Researcher: The target is a mitochondrial-like pyrroline-5-carboxylate reductase 1 from Clupeocephala fish, possibly a single domain: MSVGFIGAGQLTHALVKGFSAAGVIATQRITASSPDTDLPTVSGLRKMGVNLTTSNKEVVNKSDVLFLAVKPHIIPFVLDEIGPDIEDRHLIVSCAAGVTISSIEKVSLESSESRL

The starting binder is a nanobody: QVQLVESGGGVVQTGDSLMLSCTVSGHTSGVSVMGWFRQTPRKQREFVAAINRKSGFAIYGNSVKGRFTVSRDNAKNMVYLRMNSLKPEDTAVYFCAVVVRRPGSDGSEVLEMYWGQGTQVTVSS

Predicted complex (target, then binder):
């Protein structure tokens, strides 16, 4: 299971730190995207072992579980960009405050995205 | 360029279902994503759901996943939100939104987001 984050801000930091501390996933199996991978907050993810990229499409291609860790108004633009790259294996999680390790494990085991 | 008109809002009771509709008119050929946001007076606009027009792939906000379904009818240029198991916390103004791709002056693509005027949904306890 590979995990991807669209967005590399404070929410991504908190989730990665929690996943690592709980032993849910190795940080080397995590990829995160940001427009600027040299920012201090983004560099902190690199020091934790997270793969960084400026490409949202790369995050999608490398990941089975995708976290949309962007402000809500950006989500439709992300969906426009990555929609063609989404496959049946992908589980998409829109991030809000309060996403927990148990919530992610439950979503991974019980949820399927429907296509219409 | 595009106009968005929501309908279907109203007052319902906890546990009820409701379906919102949004008609997209005008220059609709570039519409790539259609979706729904909601807002209460003291909070920022919250993402509810969106659907990629071409693929039909849908994304949901965490608070509504499993209860709400977004769908579209490309022939009628409509997007829908079916809301089941409504709770008082779902009380909000619901806004239809679309992403439109258009060519820029330099040949690049420009993305623009358009909003409807909103429709009130009130869920009584």
């Amino acid at each position: 299971m590979s995990v991807g984050f669209i967005g590399a801000g404070q929410l991504t930091h908190a989730l990665v730190k929690g996943f690592s501390a709980a032993g849910v996933i190795a940080t080397q199996r995590i990829t995160a995207s940001s427009p600027d991978t040299d920012l201090p907050t983004v560099s902190g993810l690199r020091k934790m072992g997270v793969n960084l990229t400026t490409s949202n499409k790369e995050v999608v291609n490398k990941s089975d579980v995708l976290f949309l860790a962007v402000k809500p108004h950006i989500i439709p633009f992300v969906l426009d960009e990555i929609g063609p790259d989404i496959e049946d294996r992908h589980l998409i999680v829109s991030c809000a405050a309060g996403v927990t390790i148990s919530s992610i494990e439950k979503v991974s085991l019980e949820s399927s995205e429907s296509r219409l | 360029q595009v106009q968005l008109v929501e309908s279907g809002g109203g007052v319902v009771q906890t546990g009820d279902s409701l379906m919102l509709s949004c008609t997209v008119s005008g220059h609709t050929s570039g519409v790539s994503v259609m979706g729904w946001f909601r807002q209460t007076p003291r909070k920022q606009r919250e993402f509810v759901a969106a659907i990629n027009r071409k693929s039909g792939f849908a994304i949901y906000g965490n608070s509504v996943k499993g209860r709400f379904t977004v769908s579209r009818d490309n022939a009628k240029n409509m997007v829908y939100l079916r809301m089941n198991s409504l709770k008082p916390e779902d009380t909000a103004v619901y806004f239809c939104a679309v992403v439109v791709r258009r060519p820029g002056s330099d040949g690049s693509e420009v993305l623009e987001m358009y909003w409807g005027q909103g429709t009130q949904v009130t869920v009584s306890s």

Where does it sit?

Modeller: On the target's helical stretch from P72 to D80 and the hydrophobic residues nearby, numbering each chain sequentially rather than by an antibody scheme. All structures and binding outcomes here are computed, not measured.

Researcher: Would swapping the starting binder for the L111->P variant improve our hit?

Modeller: Yes, a large predicted improvement, and it becomes the parent sequence. In CDR3, leucine lies against target F77 and D80, while proline touches only F77. The pose shifts, and binder R101 loses its hydrogen bond to the D80 backbone. Fewer contacts don't explain a gain, but proline may stiffen the loop usefully.

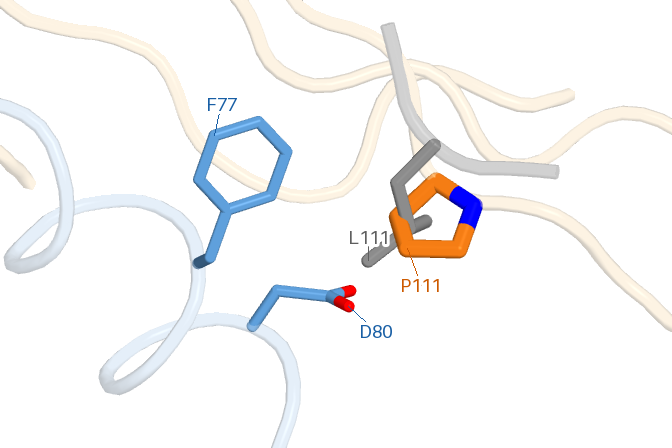
L111->P beside target F77 and D80, with the old side chain gray, the new one orange and target residues blue. Only one of the repeated predictions is pictured each time, with dashes for its possible hydrogen bonds; only those that persist from model to model count as bonds in the text.

Researcher: Is binding enhanced by A58->V, V99->M and R101->Y together?

Modeller: No, predicted binding is greatly diminished. The pose changes: in CDR3, residue 99 leaves target P76 and D80 for I74, V78 and E81, keeping F77. Residue 101 trades its salt bridge with target D80 for hydrogen bonds to N56 and E81, while CDR2's V58 only grazes D80. Losing the charge pair may matter, but no edit is isolated.

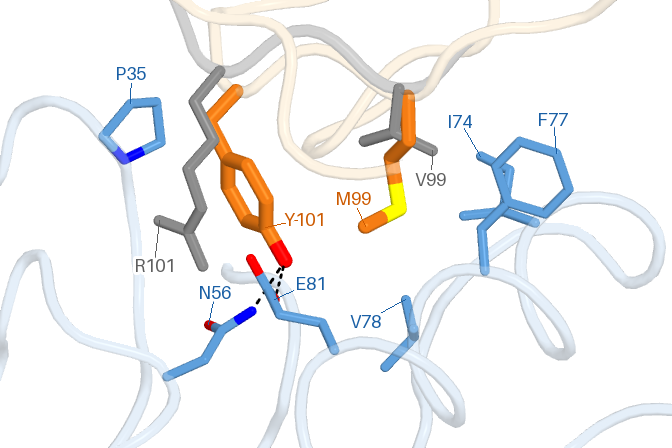
V99->M and R101->Y near target N56, I74, F77, V78 and E81, with the old binder laid onto the new pose.

Researcher: If the binder carried S32->T, would binding get stronger?

Modeller: No, it is expected to stay about the same, so serine remains. Either side chain gives this CDR1 position a hydroxyl, and both hydrogen-bond to target D80.

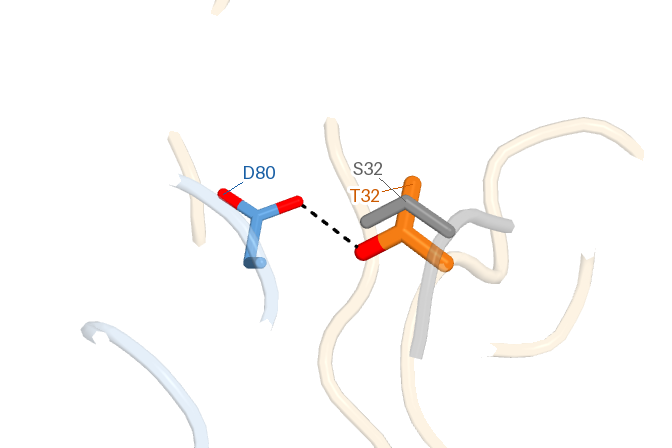
S32->T beside target D80.

Researcher: Which direction does affinity move with A50->F, A58->I and I59->K?

Modeller: Sharply downward in the prediction, with no reliable placement of the binder. In the parent's CDR2, A50 grazes target L79, A58 has no steady contact, and I59 rests against target L68, L79 and I92. A charge on that greasy patch, or crowding by phenylalanine, could be responsible.

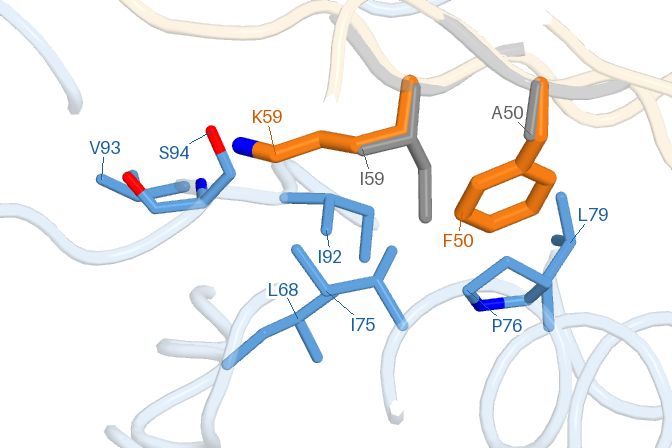
I59->K and A50->F laid onto the parent's pose, near target L68, I75, P76, L79 and I92.

Researcher: I only have budget for variants that improve binding. Does N52->H qualify?

Modeller: It qualifies; predicted binding goes up, and the edit joins the parent sequence. This CDR2 residue gives up a hydrogen bond to the backbone of target L79, but still touches L79 and now reaches G83 and P84. The ring's broader coverage probably outweighs the lost bond.

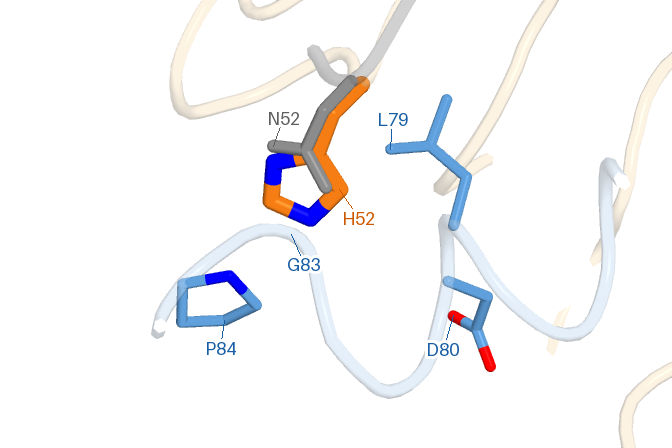
N52->H among target L79, D80, G83 and P84.

Researcher: What does S32->T do to the strength of the complex on this new parent?

Modeller: Nothing notable is predicted, and it isn't kept. The hydrogen bond to target D80 persists, and the extra methyl finds no new partner.

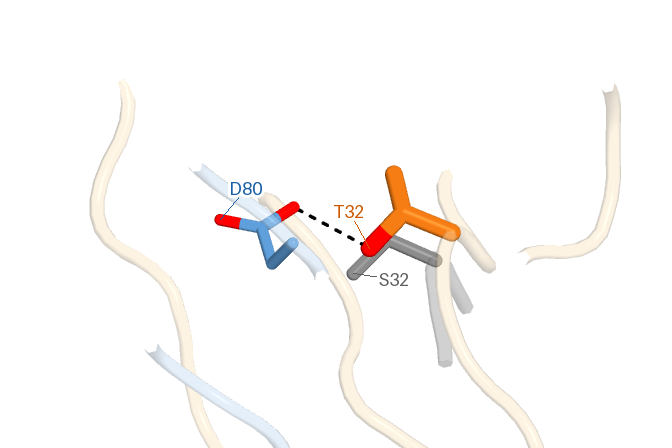
S32->T next to target D80.

Researcher: Would swapping the parent sequence for the S108->G variant improve our hit?

Modeller: No, it is modelled as a lateral change, so serine stays. Neither residue at this CDR3 position makes steady contact with the target.

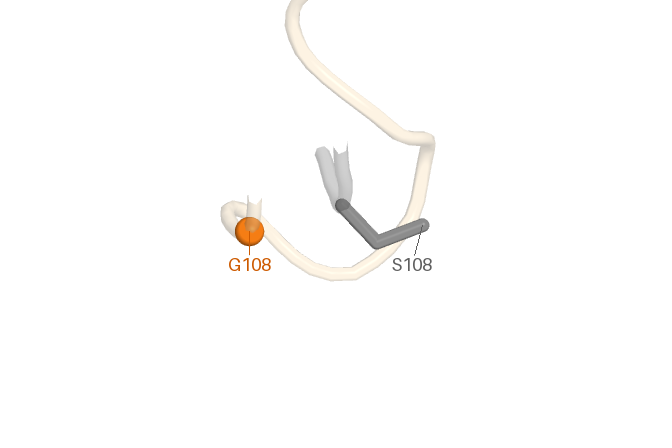
S108->G, with no target residue close enough to draw.

Researcher: Is binding enhanced by P111->F?

Modeller: No, computed binding is greatly diminished. Proline sits against target F77, whereas the phenylalanine variant has no dependable pose. Since leucine also does much worse than proline, this position may need a compact, constrained residue more than hydrophobic bulk.

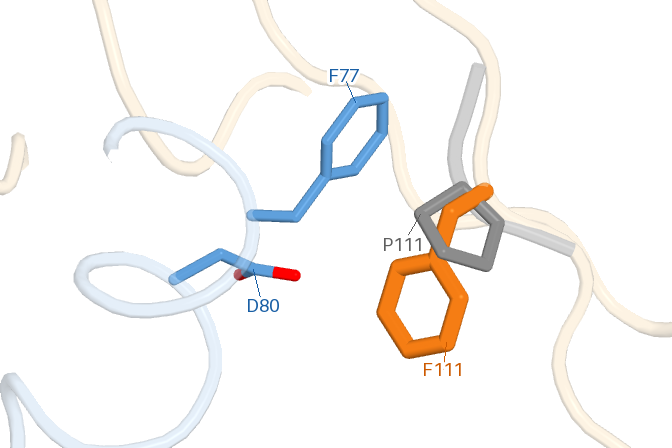
P111->F beside target F77 and D80.

Researcher: If the binder carried I51->V, would it bind more strongly?

Modeller: No, predicted binding stays about the same, and the parent stands. Both CDR2 residues merely brush target L79, so trimming one carbon changes little at the interface.

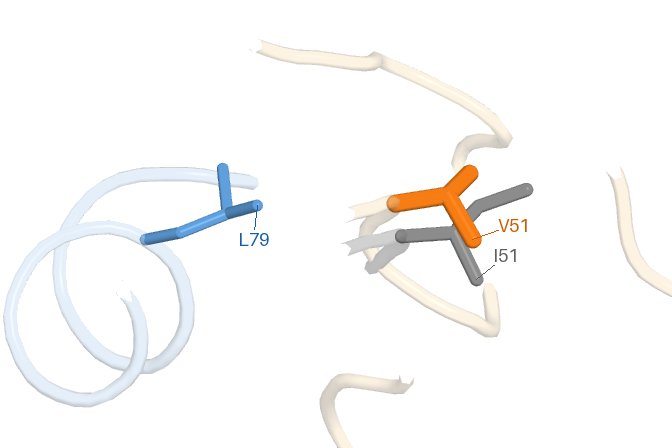
I51->V near target L79.

Researcher: Which way does affinity move with F57->Y, I59->P and V99->I?

Modeller: Downward, by prediction. In CDR2, Y57 keeps target I86 and I92 and adds L79, while P59 keeps L79 but loses L68. Binder I99 meets the same target residues as valine: P76, F77 and D80. Proline's shorter reach or backbone strain is a plausible cause, though the edits can't be separated.

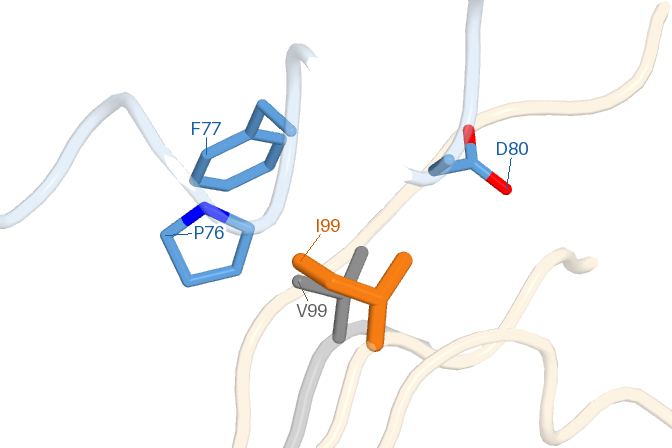
V99->I against target P76, F77 and D80.

Researcher: Does the variant with S32->N, S55->P and R101->T qualify for my budget?

Modeller: It doesn't; predicted binding drops steeply. Binder positions 32 and 101 lose their hydrogen bond and salt bridge to target D80 and now only skim it. CDR2's residue 55 also loses its light touch on target G83. Depriving the aspartate of both partners is the likeliest cost.

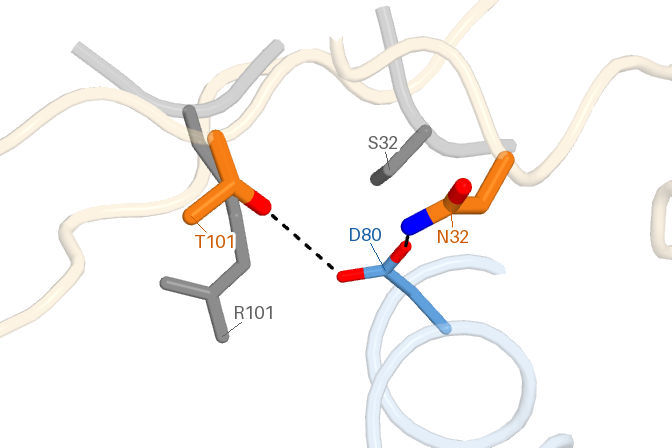
R101->T and S32->N around target D80.

Researcher: What does V33->A do to the strength of the complex?

Modeller: It weakens the modelled complex. This CDR1 valine covers target P76, L79 and D80, and alanine no longer reaches P76. The branched side chain seems to fill space against the helix.

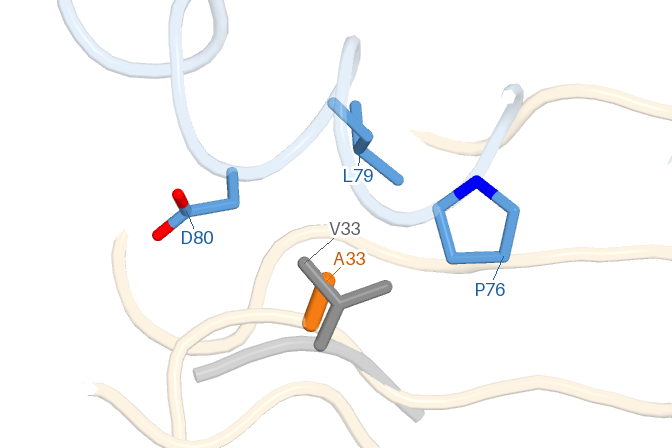
V33->A facing target P76, L79 and D80.

Researcher: Would the S55->G variant be an improvement on the parent sequence?

Modeller: No, a predicted setback. The glancing contact with target G83 disappears, although binder H52 gains target D80 and binder F57 gains L79. Those contacts don't clearly explain the decline; glycine may leave CDR2 too flexible.

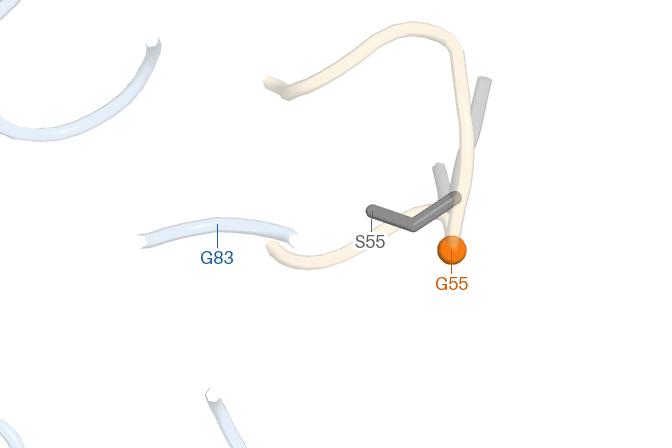
S55->G near target G83.

Researcher: Is binding enhanced by V99->R?

Modeller: No, it is predicted to be greatly diminished. Arginine forms a salt bridge with target D80 and keeps F77, but loses P76. Binder R101 already pairs with D80, so another long cation probably can't repay the loss of snug nonpolar packing.

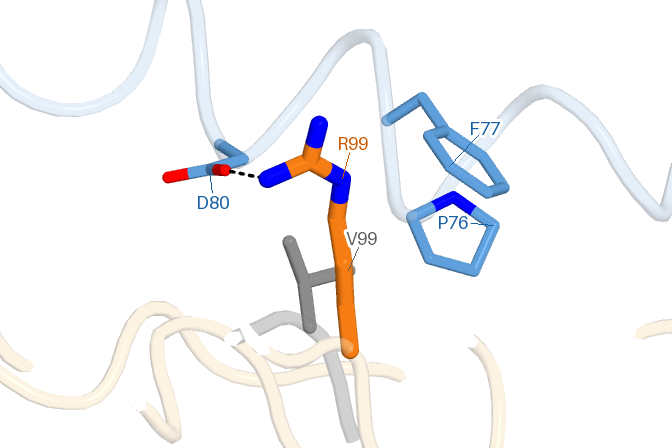
V99->R beside target P76, F77 and D80.

Researcher: If the binder carried S32->T, S55->T and E109->T, would binding get stronger?

Modeller: Yes, it is expected to get stronger, and all three enter the parent sequence. Binder T32 keeps the hydrogen bond to target D80, and T55 brushes target P84 as well as G83. CDR3's position 109 has no steady contact before or after. S32->T alone was neutral, which hints at the other edits or the combination, perhaps through extra surface at 55 or less negative charge facing an acidic site.

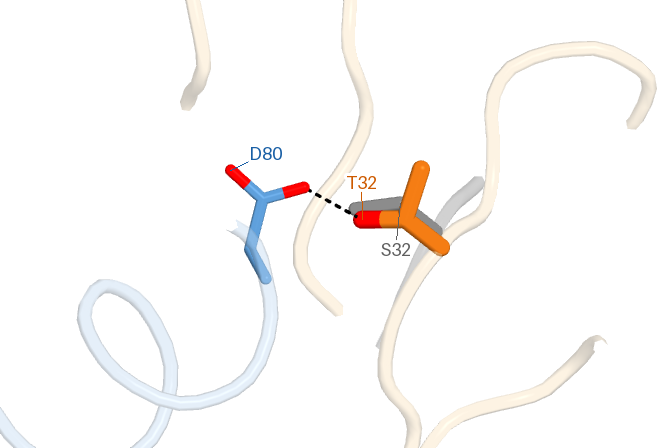
S32->T with target D80.

Researcher: Which direction does affinity move with H52->F, F57->L and R101->K?

Modeller: Far downward, as computed. Binder F52 exchanges target P84 for I86, L57 loses target I92, and K101 preserves the D80 salt bridge. Elsewhere, binder F37, F47 and I59 lose target H73, P72 and L68 respectively. The cost seems to lie in widely eroded packing, with no single edit to blame.

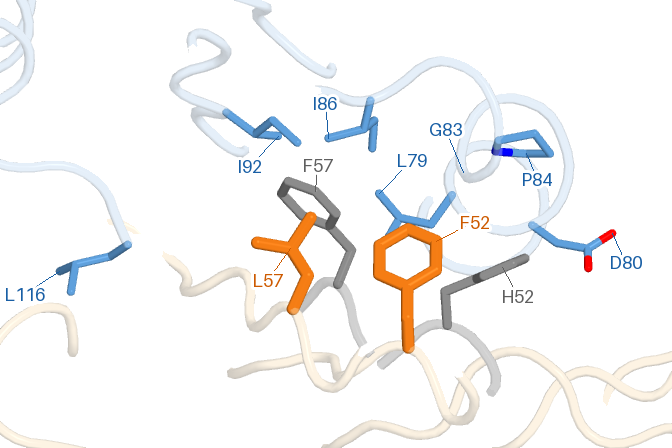
H52->F and F57->L near target L79, G83, P84, I86 and I92.

Researcher: Does R101->F earn a place in my budget?

Modeller: It doesn't; predicted binding falls sharply. Arginine lies against target D80 and pairs with its charge, while the phenylalanine variant can't be placed with confidence. This lone edit supports the idea that the salt bridge anchors the interface.

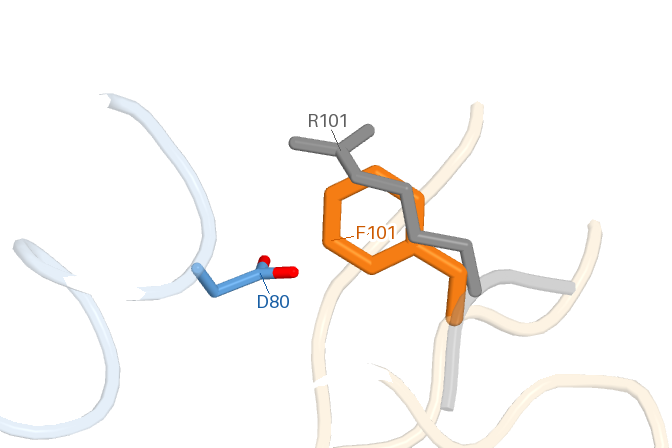
R101->F beside target D80.

Researcher: What do A50->Y, I51->L and F57->E do to the complex?

Modeller: They weaken it greatly in the prediction. Binder Y50 settles on target P76, while framework F37 loses P72, H73 and P76, and framework F47 gains target S94. Binder L51 still grazes L79, and E57 keeps target I86 but loses I92. Tyrosine may displace F37, and glutamate suits a hydrophobic patch poorly, but neither effect is isolated.

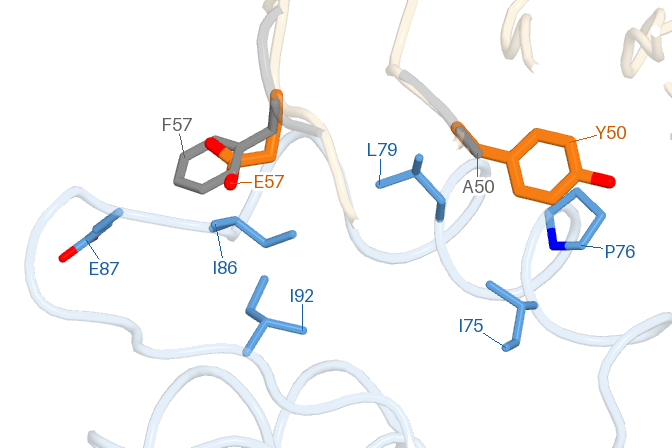
F57->E and A50->Y near target I75, P76, L79, I86 and I92.

Researcher: Which design is best overall?

Modeller: The one carrying S32->T, N52->H, S55->T, E109->T and L111->P. Its predicted binding is far better than the start's, and its modelled interface is moderately confident. Its sequence is: QVQLVESGGGVVQTGDSLMLSCTVSGHTSGVTVMGWFRQTPRKQREFVAAIHRKTGFAIYGNSVKGRFTVSRDNAKNMVYLRMNSLKPEDTAVYFCAVVVRRPGSDGSTVPEMYWGQGTQVTVSS

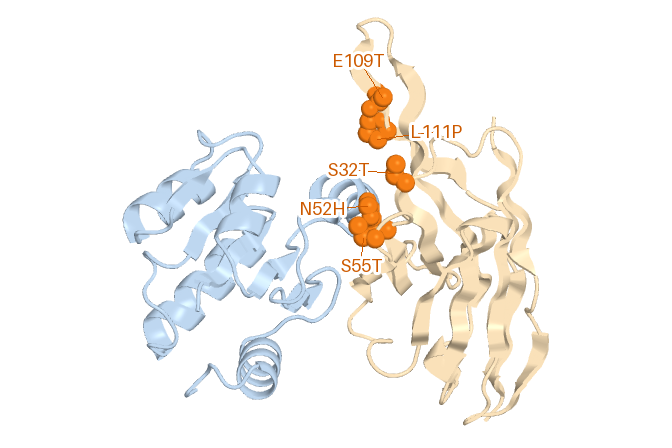
The whole final complex, with the target pale blue, the binder pale orange and side chains that differ from the start as orange spheres.

Researcher: What does this target want from a binder?

Modeller: The predictions favor polar partners for target D80, surrounded by close hydrophobic packing. On the binder, that means arginine at 101 and serine or threonine at 32. Valines at 33 and 99 fit against target P76, proline at 111 meets F77, and histidine at 52 reaches G83 and P84. Binder F57 and I59 cover the target's L68, L79, I86 and I92 patch. Binder F37, F47 and M113 add packing and N62 hydrogen-bonds to the backbone of target S94, though no edit tests those four.

The predictions disfavor phenylalanine at binder 101 or 111, arginine at 99, alanine at 33 and glycine at 55. Less certainly, because those edits come in groups, they also argue against bulk at 50 and charge at 57 or 59.